# Mutating a nanobody against a Closterium thioredoxin domain protein

The target is a thioredoxin domain-containing protein from the Closterium peracerosum-strigosum-littorale complex.

Target sequence: MPGVTNVTSKEQWAEILAGANDDGRTVIVNFTTQRCGASKMISPTFEGFSNKYTDLVFLQVDVDTVENVAEECSISATPTFQVFQGGVKVAELVGARKENLEAFIKRNN

Starting nanobody, numbered sequentially along the chain: DVQLQESGGGLVQAGGSLRLSCAASGSVSSFVIMGWWRQAPGKEREFVARINLDGNVKLADSVKGRFTISIDSAENTLALQMNRLKPEDTAVYYCFAVGLRIYWGQGTQVTVSS

Backbone model:
């Protein structure tokens, strides 16, 4: 099902990673925060891409509420987008420019 | 850091049984899922089975009814009971565990002869 899944716990994060790995699906994660204007501005665009690139699993992690996941992924700025394949981070994009985000998604699809 | 060590692999005749074990050490309290993948020569890795700490199990269709996965949380040991083995089950079997990231073991060879 297309759309962005809000990750609210380590347990949910682990289940999603395991499920995507079972199926060989690529995961893209938007590390975001309500405290960042750029993060808030890009979130609707990220959601739009989730409906366009339906073979990918789209996740959102609020770095203030799921701090343990954000720390494990070494997030130091928002928005940061990371791609996981086979449970391994394979790419990262820092920043909120729409053109950069779509190019990033396409080259990791 | 986390380390996973598989054991119990070996050579077995078709129709036979084998039990794999995976011992986890290090920061093991962070795991929520453990499981098995396998890779035959020249093929991509294939999901076999996983179990979460609540006991919920997922098995690949190719092994349903033949393989059973279990976990001994007191010993942090994952087991895969493999019954009615077939030559197509021949592969290196990898233990994996999932917490904040996925950890992989070194693999143990299972060979099923005719």
């Amino acid at each position: 099902m297309p759309g962005v899944t809000n990750v609210t716990s380590k347990e949910q994060w682990a289940e999603i990673l395991a499920g995507a790995n079972d199926d060989g699906r690529t995961v893209i994660v938007n590390f975001t925060t309500q405290r960042c204007g750029a993060s808030k501005m890009i979130s609707p665009t990220f959601e739009g891409f989730s409906n366009k690139y339906t073979d990918l699993v789209f996740l959102q992690v609020d770095v203030d509420t799921v701090e343990n996941v954000a720390e494990e992924c070494s997030i130091s700025a928002t928005p940061t987008f990371q791609v996981f394949q086979g449970g391994v981070k394979v790419a990262e994009l820092v920043g909120a420019r729409k053109e950069n985000l779509e190019a990033f998604i396409k080259r990791n699809n | 850091d986390v380390q996973l060590q598989e054991s119990g692999g070996g050579l077995v005749q078709a129709g036979g049984s084998l039990r794999l074990s995976c011992a986890a050490s290090g920061s093991v309290s962070s795991f929520v899922i453990m499981g098995w993948w396998r890779q035959a020569p020249g093929k991509e890795r294939e999901f076999v089975a996983r179990i979460n700490l609540d006991g919920n199990v997922k098995l690949a269709d190719s092994v349903k009814g033949r393989f059973t996965i279990s976990i001994d949380s007191a010993e942090n040991t994952l087991a895969l009971q493999m019954n009615r083995l077939k030559p197509e089950d021949t592969a290196v079997y990898y233990c994996f565990a999932v917490g904040l990231r996925i950890y992989w073991g070194q693999g143990t060879q299972v060979t099923v002869s005719s």

All structures here are computed, and each mutation's effect is inferred from the modelled interface rather than measured.

1. Carrying S30T+I33T, the nanobody is probably a weaker binder than the starting design. Both positions are in CDR1, where S30 only grazes the target's K10 and I33 rests against the target's helical residues A14 and E15. The mutant has no reliable pose to inspect. Threonine at 33 would put a hydroxyl where a hydrocarbon surface was, which may be the cost, but S30T could also contribute. The starting design remains the current lead.

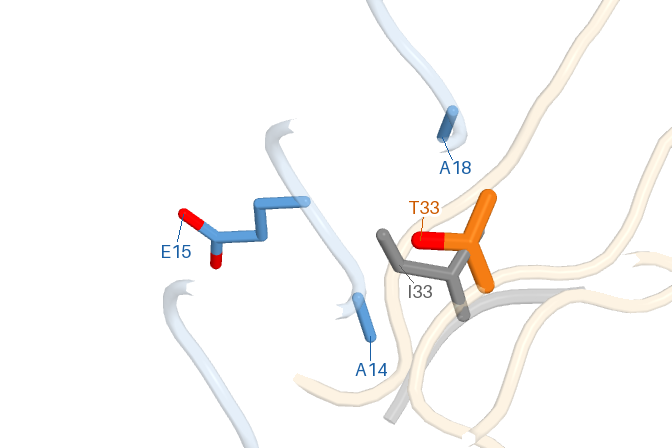
I33T beside target residues A14, E15 and A18, with the old side chain gray, the new one orange and the target's residues blue. Dashes in these pictures mark polar contacts in a single prediction; the description keeps to bonds found in a majority of the models.

2. With I33V+V57I, predicted affinity for the target improves. Valine keeps position 33 hydrophobic while removing one carbon, and its contacts move along the target helix from A14 and E15 to E15 and A18. Position 57, in CDR2, has no persistent contact with the target before or after. That makes a better fit at 33 the likelier explanation, although an indirect effect of I57 is possible. Both mutations enter the current lead.

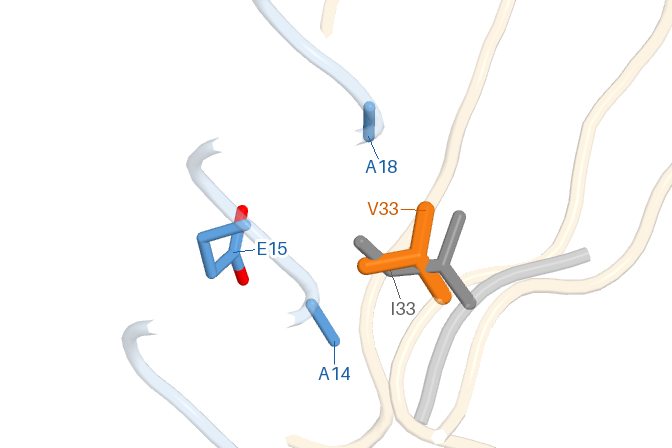
I33V with target residues A14, E15 and A18.

3. Think of G99S as a predicted upgrade to binding. This CDR3 residue only brushes the target's K10, W13 and A14, whether it is glycine or serine. Elsewhere, the binder's S30 loses a backbone hydrogen bond to target K10, and its R50 stops leaning on target A18, so the contacts do not explain the gain. Serine allows fewer backbone conformations than glycine and may steady the loop. S99 is kept.

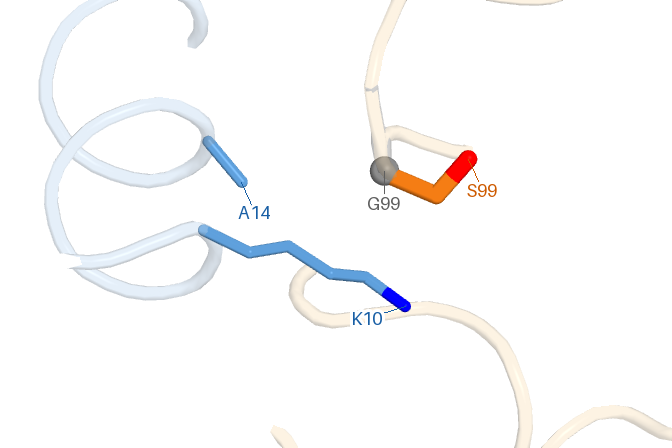
G99S with target residues K10 and A14.

4. The L53N+I102M change increases the nanobody's computed affinity. Position 53 in CDR2 stays clear of the target, while M102 in CDR3 lies against the same target loop residues as the isoleucine, N21 and G87. Two other binder residues gain packing, K58 against target D22 and R101 against target E72. Flexible, unbranched methionine may let the surfaces settle together, though its effect cannot be separated from that of N53. The pair is carried forward.

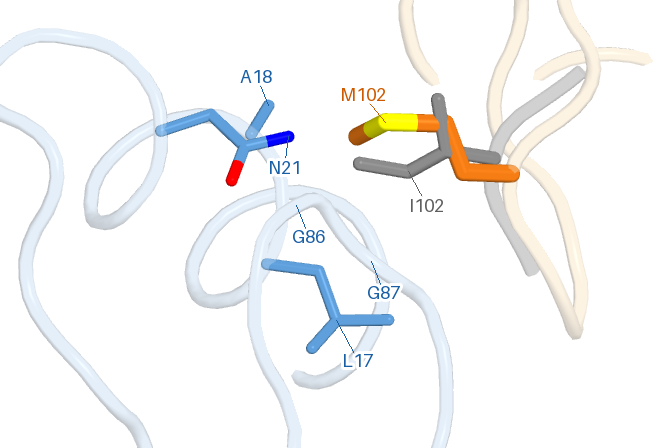
I102M with target residues L17, A18, N21, G86 and G87.

5. Adding S30G+M102I should make binding weaker. Glycine at 30 skims target K10 much as serine does. The restored I102 touches the target's N21 and G87 and also reaches L17, yet the packing that the binder's K58 and R101 gained in step 4 disappears. This reversal supports the idea that methionine helps the rest of the interface seat, although a looser CDR1 from G30 could also matter. The current lead keeps S30 and M102.

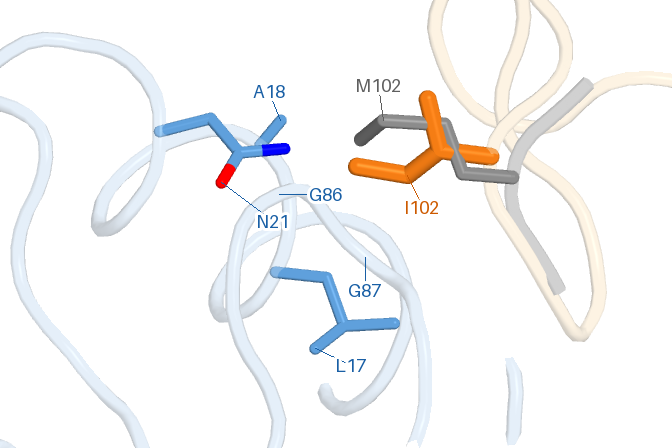
M102I with target residues L17, A18, N21, G86 and G87.

6. Carrying S30V+S99L+R101S, the nanobody is probably a far weaker binder than the current lead. R101 in CDR3 both lies against the target's E72 and forms a salt bridge with it, whereas serine offers only a hydrogen bond. L99 finds no real packing for its extra bulk, V30 loses touch with the target, and the binder's K58 no longer packs against target D22. Losing the charge pair is the most obvious liability, but any of the three mutations may contribute. None is retained.

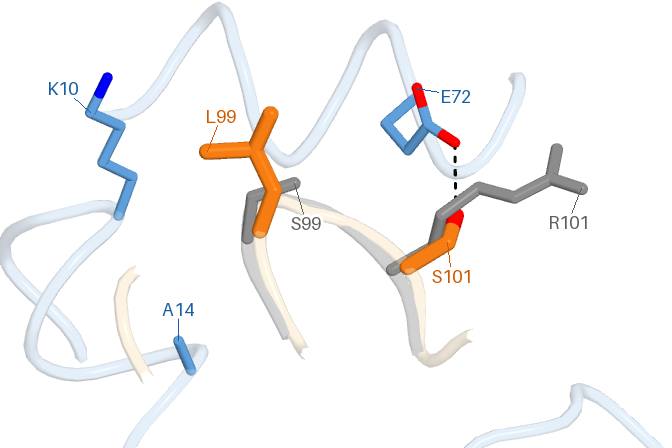
S99L and R101S with target residues K10, A14 and E72.

7. With V33M+R50Q+R101N, predicted affinity falls sharply. In the current lead, V33 sits against the target's E15 and A18, R50 in CDR2 forms a salt bridge with target D22, and R101 forms another with target E72. The mutant gives up both positive charges and puts a longer side chain against the helix. It cannot be placed on the target with confidence, so we cannot apportion the damage, and the current lead stands.

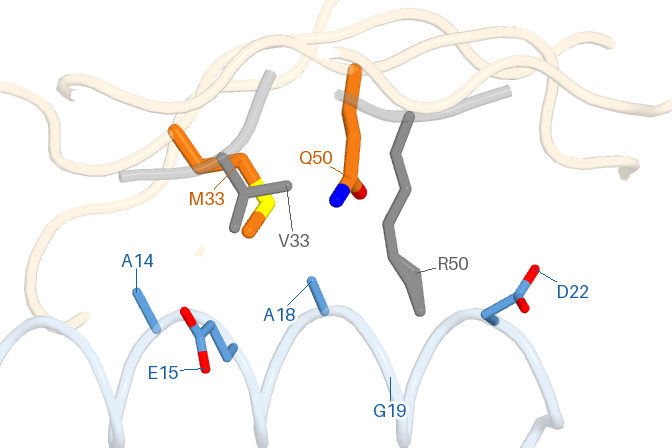
V33M and R50Q with target residues A14, E15, A18, G19 and D22.

8. Think of S30D as roughly neutral for predicted binding. Aspartate might be expected to pair with the target's K10, but it makes only the same glancing contact as serine. Position 30 appears too peripheral for the added charge to count. The current lead keeps its serine.

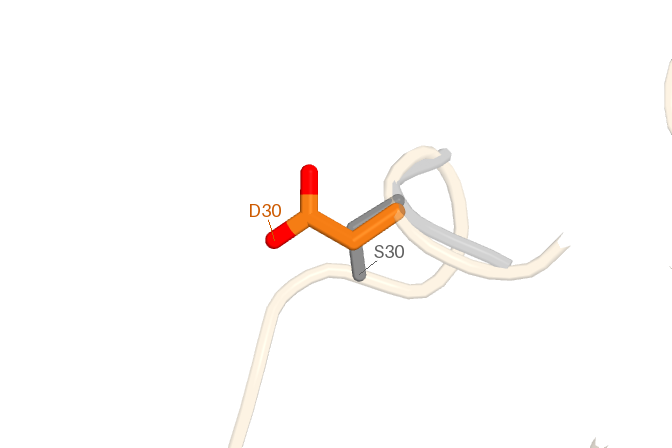
S30D, with no target residue near enough to be drawn.

9. The R50Q+N52H+S99D change raises the nanobody's modelled affinity. Q50 gives up arginine's salt bridge to target D22 and hydrogen bonds to target E15 instead. In CDR2, H52 loses asparagine's hydrogen bond to E15 and hardly touches it, while D99 stays in light contact with the target's K10 and A14. The surroundings rearrange: the binder's V32 gains target K10, V33 moves from target E15 and A18 to A14, framework F47 leaves target D22, and framework W37 gains a hydrogen bond to the backbone of target A18. The benefit may come from this new seating as a whole, and no single mutation can claim it. R50Q was also present in step 7, so it is evidently tolerated in the right company. All three join the current lead.

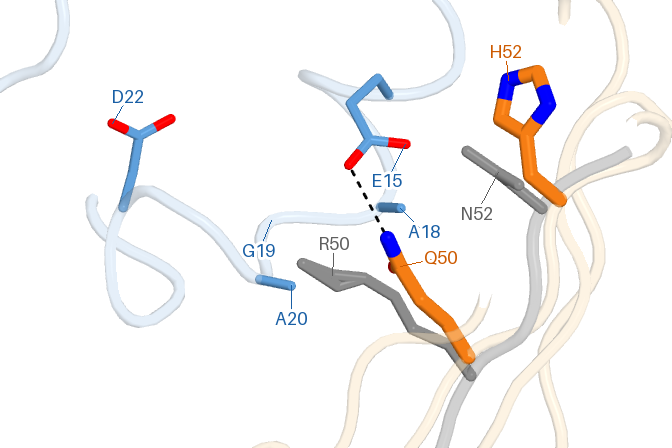
R50Q and N52H with target residues E15, A18, G19, A20 and D22.

10. Adding L100M+R101N should make binding much weaker. L100 in CDR3 reaches between two target helices, contacting K10 on one and N68, V69 and E72 on the other, and makes a backbone hydrogen bond with target W13. Methionine is hydrophobic too but differently shaped, and asparagine cannot reproduce R101's salt bridge to E72. No dependable pose emerges, plausibly because two neighboring anchors are disturbed at once. The pair is dropped.

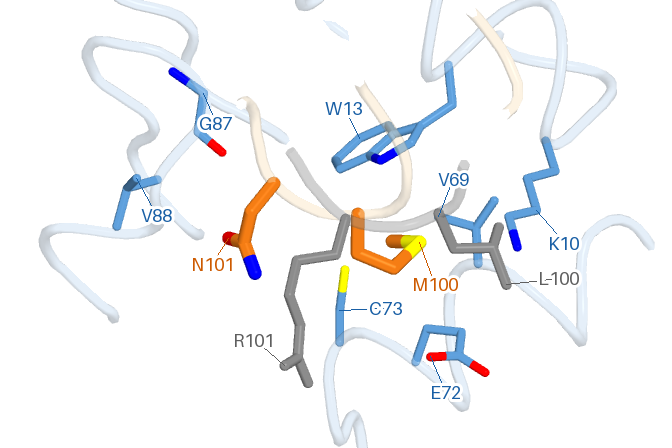
L100M and R101N with target residues K10, W13, V69, E72, C73, G87 and V88.

11. Carrying K58E alone, the nanobody probably binds far more weakly than the current lead. K58 in CDR2 now rests on the target's A20 and hydrogen bonds to its N21, and the mutant has no well-defined pose. That target loop continues with D22 and D23, so glutamate would bring negative charge toward an already acidic stretch while removing a hydrogen bond donor. Either could explain the loss, and lysine stays.

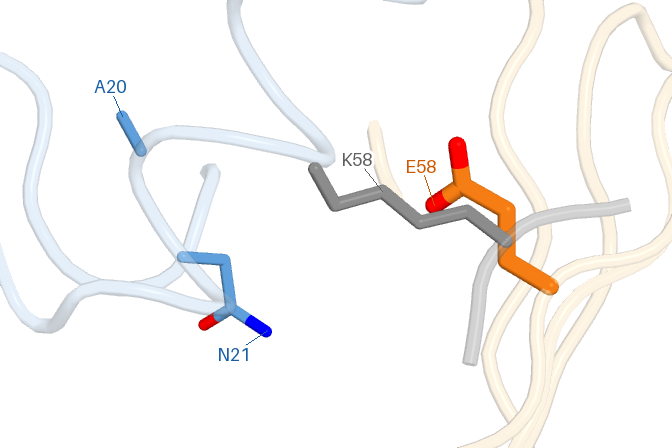
K58E with target residues A20 and N21.

12. With V33L+D99S, computed affinity is much worse. V33 sits against target A14, whereas the larger leucine only grazes A14, E15 and A18. S99, like the aspartate, makes marginal contacts. The nanobody shifts: its W37 loses the hydrogen bond to target A18 and the packing on G19, and its F47 leaves target A20. New contacts from binder W37 to target D22 and binder R45 to target N21 apparently do not compensate. Serine at 99 served well in earlier designs, which casts suspicion on leucine's bulk, but the present arrangement may also depend on D99. Neither mutation is kept.

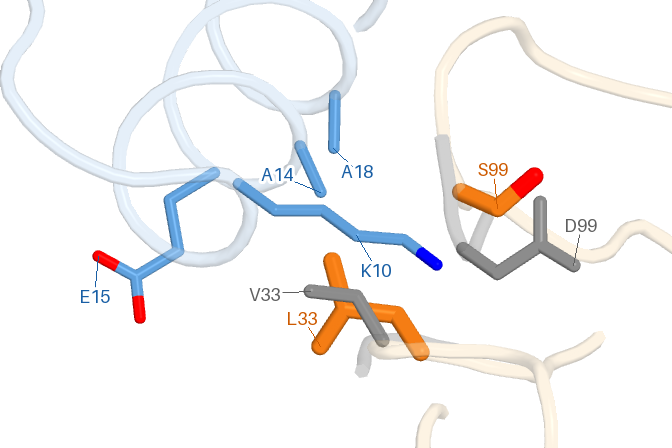
V33L and D99S with target residues K10, A14, E15 and A18.

13. Think of F96G as a major downgrade to predicted binding. F96, at the base of CDR3, covers the target's A18, and glycine has nothing to put there. The pose shifts, with the binder's V33 sliding back to target E15 and A18 and its F47 returning to target D22, while W37 loses its hold on target A18 and G19. This undoes much of the rearrangement in step 9. The ring probably supports that seating as well as burying the alanine, and it is retained.

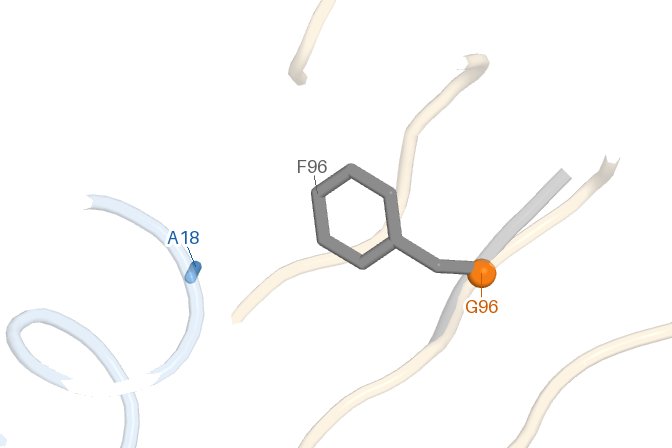
F96G with target residue A18.

14. The L100Y change greatly lowers the nanobody's predicted affinity. Tyrosine contacts the same target residues as leucine, K10, N68, V69 and E72, and keeps the backbone hydrogen bond with W13. The nanobody moves, however. Its V33 leaves target A14 and its W37 leaves target A18 and G19 for D22, while M102 gains packing on target N21 and a backbone hydrogen bond with G87. The larger ring seems to be accommodated only by displacing the rest of the binder, so unchanged local contacts can hide a poorer overall fit. Leucine stays.

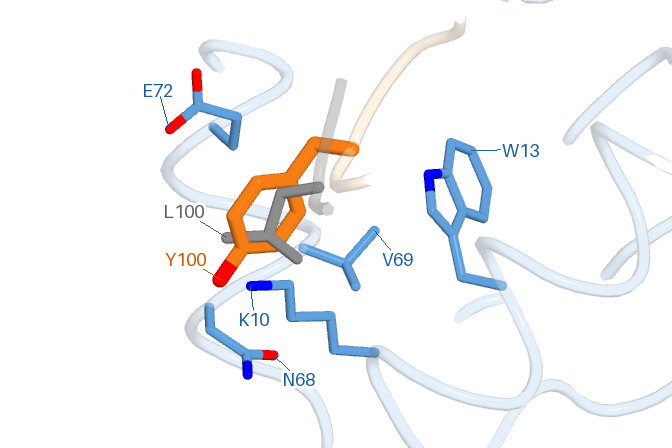
L100Y with target residues K10, W13, N68, V69 and E72.

15. Adding V98T+R101L should weaken binding severely. V98 in CDR3 lies on a nonpolar patch made by the target's A14, L17 and A18. Threonine has nearly the same shape but brings a hydroxyl to that patch, and leucine at 101 has no charge to offer target E72. Both are plausible mismatches, and without a trustworthy pose we cannot say which matters more. The current lead is unchanged.

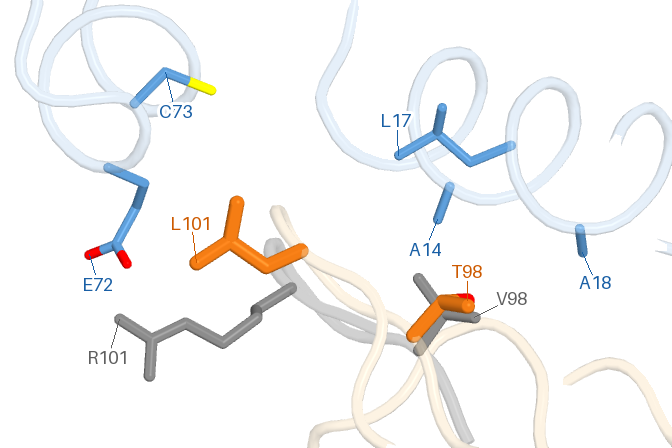
V98T and R101L with target residues A14, L17, A18, E72 and C73.

16. Carrying V98I+D99Q, the nanobody is probably a much weaker binder, and its position on the target is uncertain. Isoleucine keeps 98 hydrophobic but adds a carbon where valine already meets the target's A14, L17 and A18. Glutamine lengthens 99 and removes its negative charge near target K10. Crowding at 98 is a reasonable guess, though the change at 99 may be responsible. Both are discarded.

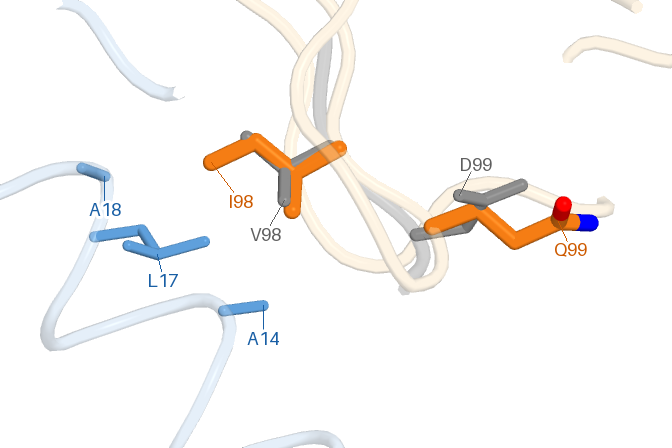
V98I and D99Q with target residues A14, L17 and A18.

17. With L100V, predicted affinity drops steeply, and no convincing pose is found. Valine is shorter than leucine and branches closer to the backbone, so it probably cannot span the site lined by the target's K10, N68, V69 and E72. Taken with step 14, this suggests that hydrophobicity alone is insufficient and that the site selects for size and shape. L100 is kept.

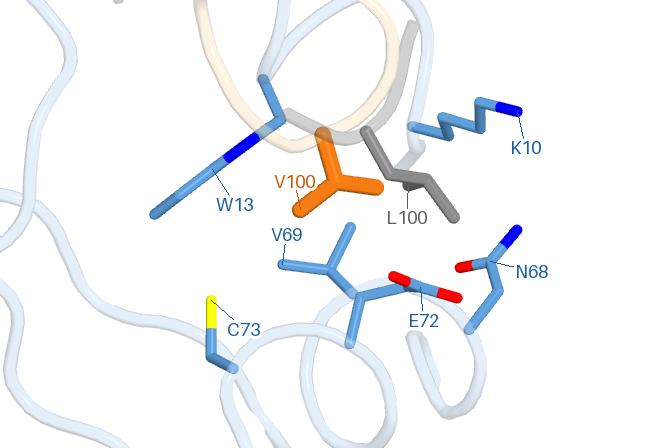
L100V with target residues K10, W13, N68, V69, E72 and C73.

The best design overall is the one from step 9, which differs from the start by I33V+R50Q+N52H+L53N+V57I+G99D+I102M. Its interface is modelled with confidence, and it is predicted to bind far better than the starting nanobody.

Final sequence: DVQLQESGGGLVQAGGSLRLSCAASGSVSSFVVMGWWRQAPGKEREFVAQIHNDGNIKLADSVKGRFTISIDSAENTLALQMNRLKPEDTAVYYCFAVDLRMYWGQGTQVTVSS

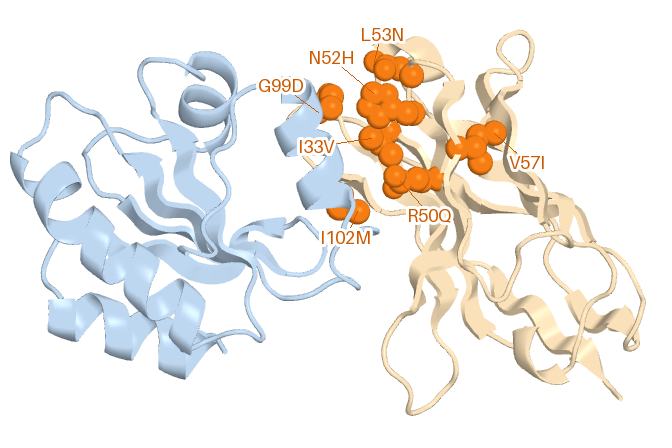
The whole final complex, with the target pale blue, the binder pale orange and the side chains that differ from the start as orange spheres.

The predictions favor a binder that fits closely along the target helix from K10 to A18, with CDR3 carrying much of the interface. The clearest preferences, each tested by single mutations, are leucine at binder position 100 between the two helices, phenylalanine at 96 over target A18, and lysine at 58 beside the target's acidic loop. From combined mutations, the predictions also favor compact, nonpolar valines at 33 and 98 against the helix, flexible methionine at 102 near target L17, A18 and G87, and arginine at 101 paired with target E72. Every design lacking that arginine is predicted to bind much more weakly, though it is never replaced on its own.

Around this core, the favored model has the binder's Q50 hydrogen bonding to target E15, in company with H52 and a small polar residue, aspartate, at 99. Binder V32 packs on the start of the helix, and framework residues W37, R45, F47 and W104 meet the target's loops, though none of these five is varied. Positions 30, 53 and 57 offer little direct contact. The changes to avoid, on these predictions, are negative charge at 58, loss of the ring at 96, a smaller or bulkier residue at 100 and, less certainly, extra bulk or polarity at 33 and 98 or loss of the positive charge at 101.